# Fitting an antibody to a charged helical surface

The target, a DUF3263 domain-containing protein from Micrococcales, poses a mixed chemical problem. Its largely helical site sets acidic side chains beside arginines, with leucines and aromatic rings among them. A charge that suits one residue may repel its neighbour, and covering a greasy patch may take water away from a polar group nearby.

Target sequence: MRDDRANELTEQDRRILDFEQRAPVAVSRKEAAIRTEFGLTGPRYQQLLGWLIEKPGALAYAPMLVGRLLRLRDTRAEARSARSFGR

Starting antibody Fv, heavy and light variable domains: VH: EVQLVQSGAEVKKPGESLKISCKGSGYPFLVSPTGWVRQMPGKGLEWMGMIRPLTDRIRYSPSFQGQVTISADKSITTAYLQWSSLKASDTAMYYCARMLSEFSYNQLAPWGQGTLVTVSS VL: DIVMTQTPLSSPVTLGQPASISCRSSQSLLNEFGDSILSWLQQRPGQPPRLLIYKASNRISGVPDRFSGSGAGTDFTLKISRVEAEDVGVYYCMQLWEIPYTFGGGTKVEIK

This is the structural model for those sequences.
């Protein structure tokens, strides 16, 4: 019997999503918790999270979180464009 | 199979409306931005805008803001490009494509086959 | 808007010889993770574009290894080590660093 689900979430993926749902709002406290729980820098964690929320399984696992994070991503992209026009 | 399939060629008159479609399959359509690209006859590529279907977030190139409407129907994994009043200068090939972001988790970047729109009196 | 300047406009090459296409952006495409958000597309005659390279140097699965991308920041190069007949077409660079996304003007590769 094969359980061959190539795009299923890894254990770390689920840990990241669970952490993101409970994470502190304050940036410095969140980055400290990321180092403690994952051994990652803030930027590296954000890169992994960025890849994760576009995986098929992430939406199924944490639909409200993924929706919120994608809306924030789309807002950030708009802010990048505003800087280019804003001088 | 991973693909974007577009609606067929259109021949229209100036002032008519038009809505063309782009149906995605085999990839996570809801979370992936679908972009629209114009290619005028004998010319290069121009990005018109994109939509992320899950969030319904639409972004337009300034050159196309107010000139077209981009939308999606999540239930049939389809994106749309729409004109309320076509001009002869809208004669072009229109492509849809999955826009790979800096955060895309895989390399699946299909392009539709194109929809030729001809606007002439 | 980021202007993408592509040279040459036309690249006639002898079959089996290399081709090199340059793309320059009007501002850096480098993100905070060290990736340059630039793609290379191929459009064969009468066909839709297809993605060859993303993030400057990452070849898409199924693209022959004779295609390679290099560069970072503002200066980028697409190389075809040995041009084959099926490589005829127009090549575009495209930045996806900021909206509006923009393309280079294209480089026509043809066999002479």

Numbering runs sequentially along each chain. All structures and binding effects here are computed estimates that would need confirming by experiment. Each mutant is built on, and compared with, the parent, meaning the best design so far.

## Heavy p.Arg59Glu and light p.Asn31Ser

Problem: Heavy Arg59 grazes target Asp74, Ala77 and Glu78, while light Asn31 just reaches target Arg80. Is predicted binding better after these edits, or not?

Solution: It is far worse, with no reliable bound arrangement. Glutamate may be repelled by the nearby target acids, though the light-chain edit could also contribute.

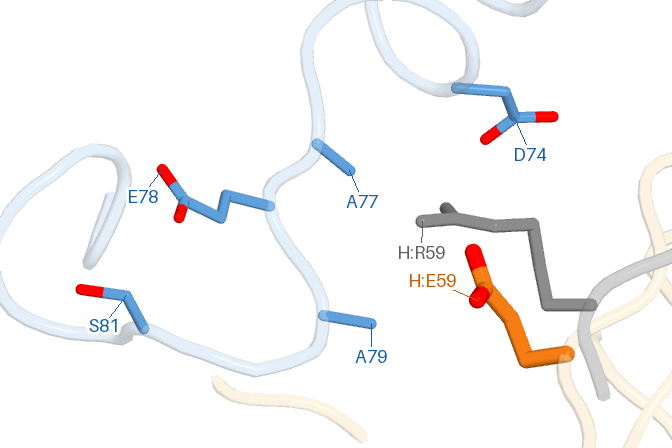
Heavy p.Arg59Glu near target Asp74, Ala77 and Glu78, with the old side chain gray, the new one orange and target residues blue. Here and below, any dashes link polar atoms that lie close in one sampled model; the description keeps to bonds found in a majority of the models.

## Heavy p.Arg52Asn

Problem: Heavy Arg52 forms salt bridges with target Glu54 and Asp74 and rests against target Leu70, despite the like charge of target Arg73 nearby. Does the asparagine mutant gain or lose affinity?

Solution: It loses predicted affinity. Asparagine hydrogen-bonds to target Asp74, but the antibody shifts, and heavy Pro28 and Leu54 leave target Pro56 and Leu59, respectively. A short, neutral amide probably cannot replace arginine's reach and charge.

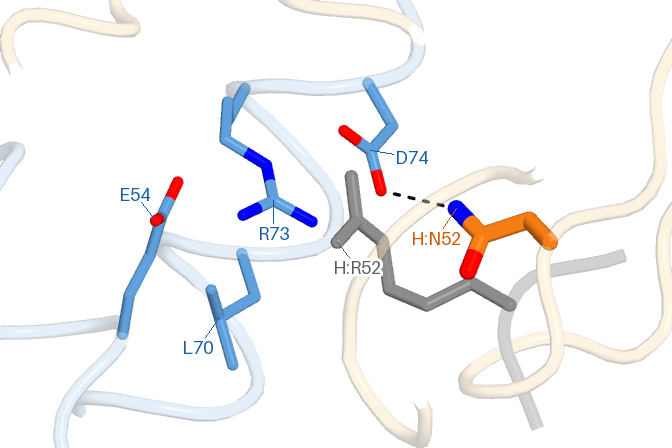
Heavy p.Arg52Asn with target Glu54, Leu70, Arg73 and Asp74.

## Heavy p.Arg59Gly and light p.Glu32Gln

Problem: Heavy Arg59 makes only glancing contact around target Asp74, whereas light Glu32 forms salt bridges with target Arg76 and Arg80. Does this mutant bind less well than the parent?

Solution: No, it is predicted to bind better, and both edits carry forward. Neither new residue contacts the target steadily, and heavy Phe103 loses its packing against target Trp51. The contacts do not explain the gain.

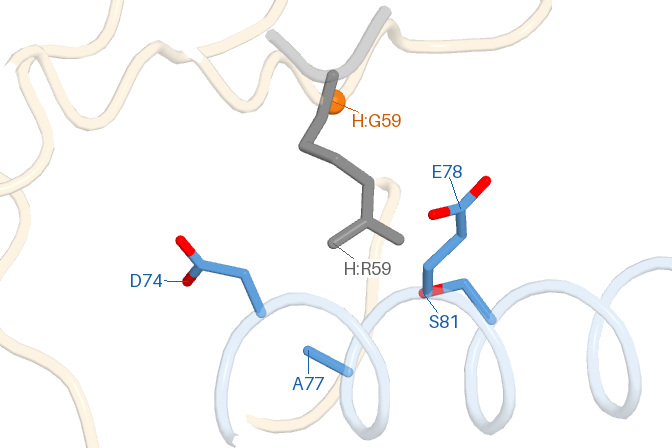
Heavy p.Arg59Gly beside target Asp74, Ala77 and Glu78.

## Heavy p.Phe103Glu and light p.Glu98Ile

Problem: Heavy Phe103 lies against target Gly50 and Arg73. Light Glu98 leans on target Arg80 and hydrogen-bonds to target Ser84. Is binding better after these edits?

Solution: No, predicted binding is worse. Heavy Glu103 forms a salt bridge with target Arg76, and light Ile98 touches target Arg80 and Ser84. However, heavy Arg52 loses its bridge to target Glu54, and heavy Thr55 lets go of target Leu70 and Asp74. The new charge pair may not repay these losses, although neither edit is tested alone.

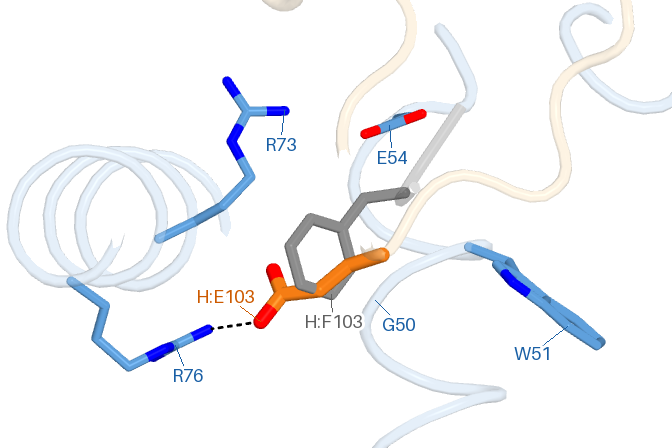
Heavy p.Phe103Glu with target Gly50, Arg73 and Arg76.

## Light p.Phe33Trp and light p.Trp97Asn

Problem: Light Phe33 touches target Gln47, and light Trp97 meets target Arg80 through packing and a backbone hydrogen bond. Does the mutant gain or lose affinity?

Solution: Neither; predicted affinity is about the same, and the parent stays. Light Trp33 still touches target Gln47, but light Asn97 hardly reaches target Arg80, and light Glu98 stops packing there. A new backbone hydrogen bond between heavy Glu102 and target Trp51 may help offset this.

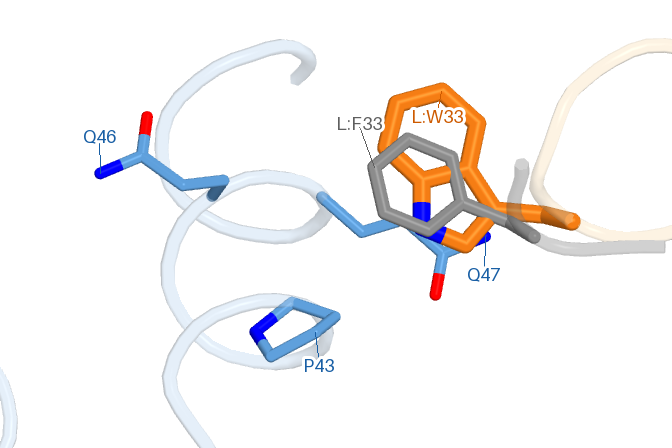
Light p.Phe33Trp near target Pro43, Gln46 and Gln47.

## Heavy p.Pro28Leu

Problem: Heavy Pro28, in the binding loop CDR-H1, sits against target Pro56. Does the leucine mutant bind less well than the parent?

Solution: Yes, far less well in the prediction, which finds no convincing pose. Leucine is also nonpolar, so the likely loss is proline's compact shape or its restraint on the loop backbone.

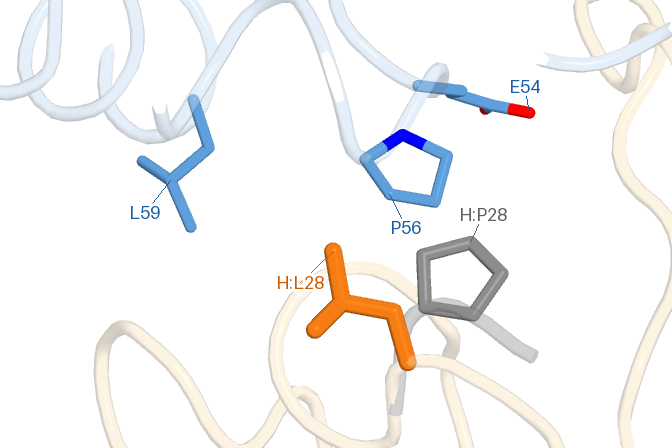
Heavy p.Pro28Leu with target Glu54, Pro56 and Leu59.

## Heavy p.Thr55Ser

Problem: Heavy Thr55, in CDR-H2, nestles against target Leu70 and Arg71 and hydrogen-bonds to target Asp74. Is binding better with serine, or not?

Solution: It is predicted to be far worse, and the antibody's placement becomes uncertain. Serine keeps the hydroxyl but lacks the methyl group, suggesting that threonine's branch supplies important packing or steadies the loop.

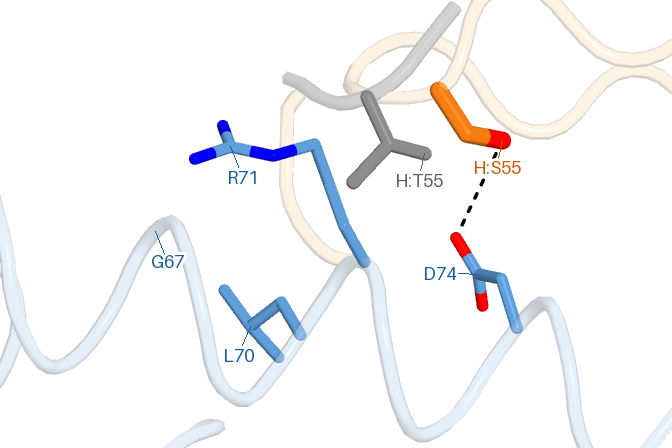
Heavy p.Thr55Ser beside target Leu70, Arg71 and Asp74.

## Light p.Glu98Tyr

Problem: Light Glu98, in CDR-L3, rests on target Arg80 and hydrogen-bonds to target Ser84. Does tyrosine bring a gain or a loss in affinity?

Solution: A predicted gain, making this mutant the parent. The ring packs against target Arg80, Ser84 and Phe85, and its broad face probably suits this patch better than a carboxylate does.

Elsewhere, heavy Ser101 and Ser104 gain hydrogen bonds to target Glu54, and light Asp1 pairs with target Arg87. Heavy Arg52 gives up its bridge to target Glu54, and CDR-H2 loses some packing, so the effect reaches into both chains.

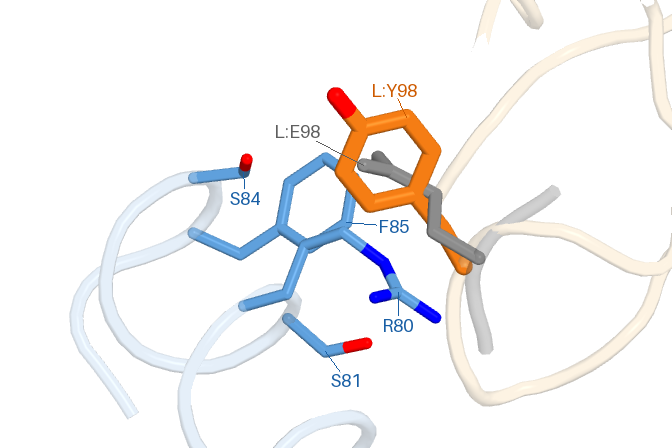
Light p.Glu98Tyr with target Arg80, Ser84 and Phe85.

## Light p.Asp35Asn and light p.Tyr98Gln

Problem: Light Asp35 only brushes target Gln47, while light Tyr98 covers target Arg80, Ser84 and Phe85. Does a mutant with amides at both positions bind less well than the parent?

Solution: Yes, its computed binding is far weaker. Light Asn35 remains marginal. Light Gln98 touches target Arg80 and hydrogen-bonds to target Ser84, much as glutamate does, but both it and light Ile2 lack the parent's contact with target Phe85. The bridge from light Asp1 to target Arg87 also goes. Losing the ring is the likely cause, though the edits are not separated.

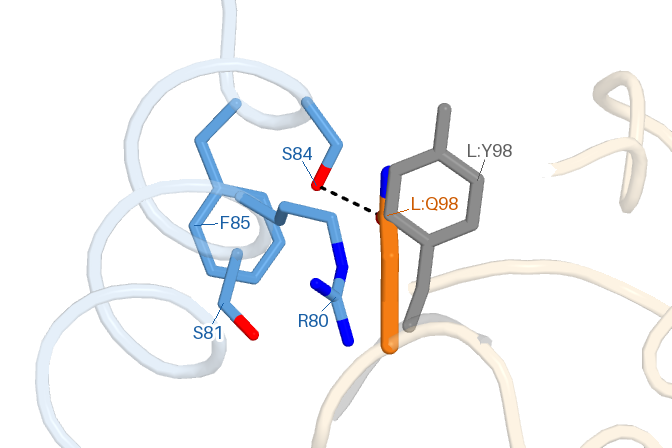
Light p.Tyr98Gln near target Arg80, Ser84 and Phe85.

## Heavy p.Leu30Trp

Problem: Heavy Leu30, in CDR-H1, makes a hydrophobic contact with target Leu59. Is binding better with tryptophan?

Solution: No, it is predicted to be far worse. Tryptophan still touches target Leu59, but the antibody repositions. Although heavy Arg52 gains a bridge to target Glu78, it leaves target Leu70, and heavy Leu54 leaves target Leu59. The larger ring seems to fit only by displacing its neighbours.

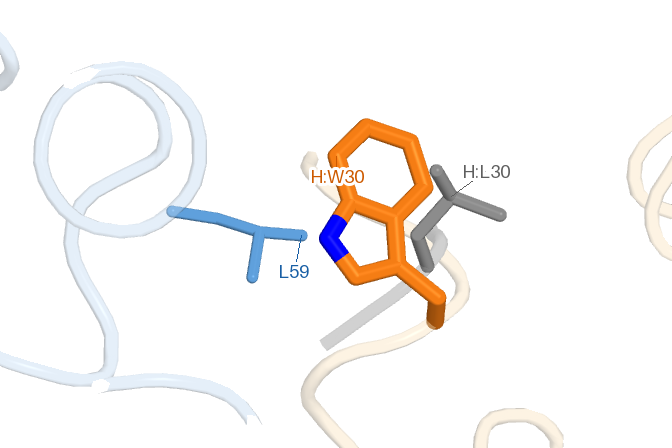
Heavy p.Leu30Trp beside target Leu59.

## Heavy p.Thr55Asp

Problem: In the current parent, heavy Thr55 lies against target Arg71. Does the aspartate mutant gain or lose affinity?

Solution: It loses a great deal of predicted affinity and has no dependable pose. Aspartate could in principle pair with the arginine, but target Asp74 is also close and may repel it. Like serine, it lacks threonine's methyl branch, which may be the shared problem.

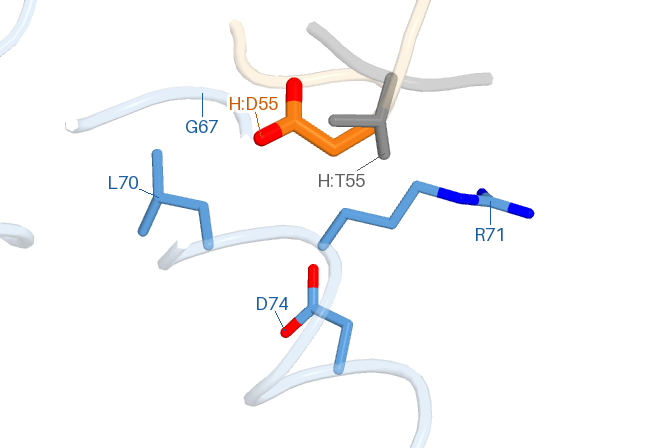
Heavy p.Thr55Asp with target Leu70, Arg71 and Asp74.

## Heavy p.Ser101Glu

Problem: Heavy Ser101, in CDR-H3, hydrogen-bonds to target Glu54. Does the glutamate mutant bind less well than the parent?

Solution: Yes, modelled binding is far weaker. Glutamate finds no steady partner, and although some contacts form elsewhere, packing against target Leu59 and Leu70 is reduced. Replacing a small hydrogen-bond donor with an acid probably turns attraction to target Glu54 into repulsion.

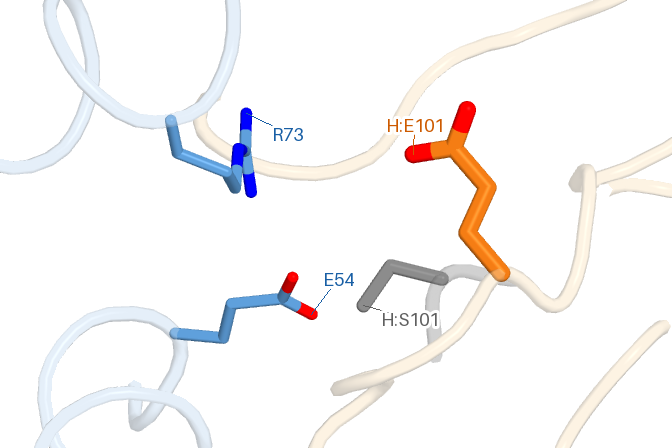
Heavy p.Ser101Glu near target Glu54 and Arg73.

## Heavy p.Arg52Pro and heavy p.Tyr105Lys

Problem: Heavy Arg52 touches target Leu70 and bridges to target Asp74, while heavy Tyr105 rests on target Trp51. Is binding better after both edits, or not?

Solution: The prediction is far worse, with no trustworthy complex. Proline cannot make the salt bridge and may distort CDR-H2. Any separate effect of the lysine is hidden.

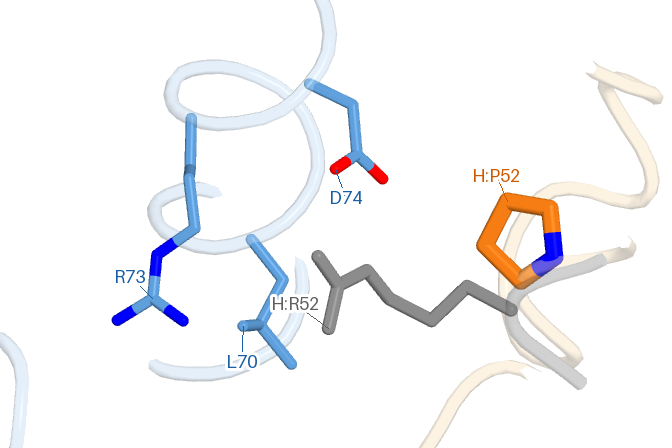
Heavy p.Arg52Pro, laid onto the parent's pose, with target Leu70, Arg73 and Asp74.

## Heavy p.Ser104Lys and light p.Phe33His

Problem: Heavy Ser104 hydrogen-bonds to target Glu54, and light Phe33 lies against target Pro43 and Gln47. Does this mutant gain or lose affinity?

Solution: Its predicted affinity falls sharply. Heavy Lys104 settles against target Trp51 without pairing with target Glu54, and light His33 makes no lasting contact. Light Asp1 and Ile99 also lose their links to target Arg87. Removing either the serine's hydrogen bond or the phenyl ring's packing could be responsible.

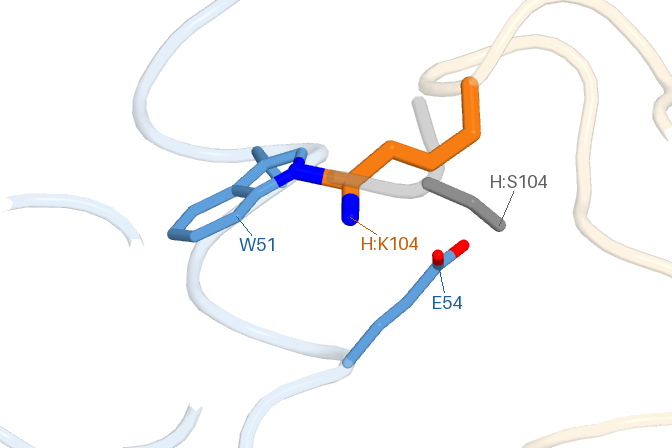
Heavy p.Ser104Lys with target Trp51 and Glu54.

## Heavy p.Gly59Arg and heavy p.Tyr105Arg

Problem: Heavy Gly59 has no steady target contact, and heavy Tyr105 lies against target Trp51. With arginine at both positions, does the mutant bind less well than the parent?

Solution: No, it is predicted to bind better, and both edits are kept. Heavy Arg59 now packs against target Asp74 and forms a salt bridge with it. Heavy Arg105 maintains contact with target Trp51, despite the like charge of target Arg44 nearby. The new bridge, or attraction between a cation and an aromatic ring, could explain the gain, but neither edit can take sole credit.

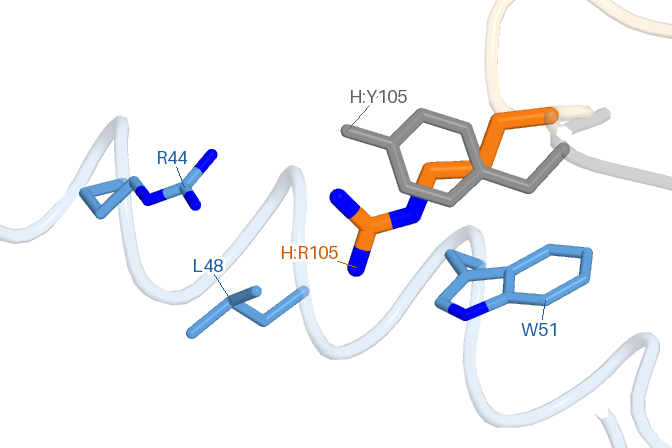
Heavy p.Tyr105Arg near target Arg44, Leu48 and Trp51.

## The resulting design

This last mutant is the best overall, with predicted binding far better than the start. It differs by light p.Glu32Gln, light p.Glu98Tyr and heavy p.Tyr105Arg, since heavy position 59 is arginine again.

Final sequence: VH: EVQLVQSGAEVKKPGESLKISCKGSGYPFLVSPTGWVRQMPGKGLEWMGMIRPLTDRIRYSPSFQGQVTISADKSITTAYLQWSSLKASDTAMYYCARMLSEFSRNQLAPWGQGTLVTVSS VL: DIVMTQTPLSSPVTLGQPASISCRSSQSLLNQFGDSILSWLQQRPGQPPRLLIYKASNRISGVPDRFSGSGAGTDFTLKISRVEAEDVGVYYCMQLWYIPYTFGGGTKVEIK

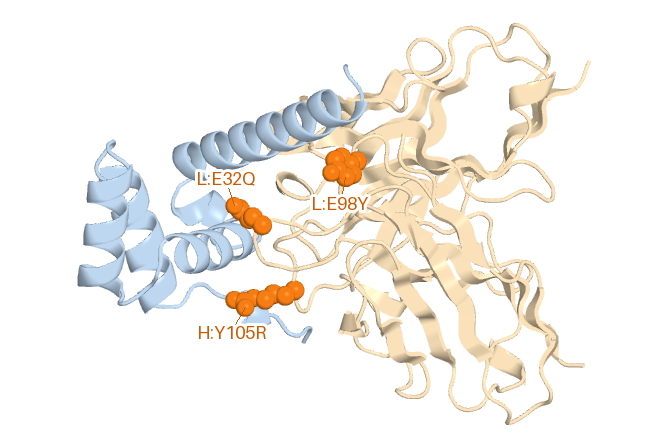
The final complex, with the target pale blue, the antibody pale orange and side chains that differ from the start as orange spheres.

## What this target wants from a binder

The predictions favor arginines at heavy 52, 57 and 59 facing the acidic patch of target Asp74 and Glu78, with the most direct evidence at heavy 52. Around target Glu54, they favor neutral hydrogen-bond donors: heavy Ser101, Ser104 and Gln107.

They also favor well-placed flat surfaces. Light Tyr98 against target Arg80, Ser84 and Phe85 is the clearest case. Heavy Phe103 and light Phe33 add aromatic packing, and heavy Arg105 covers target Trp51, though these positions change only in paired edits. Compact, closely fitted side chains are preferred at heavy Pro28, Leu30 and Thr55.

The predictions argue against adding acids beside target Glu54 or Asp74, enlarging heavy Leu30 to tryptophan, replacing heavy Pro28 or trimming heavy Thr55. They do not reward every salt bridge, so a charge is best judged together with the packing around it.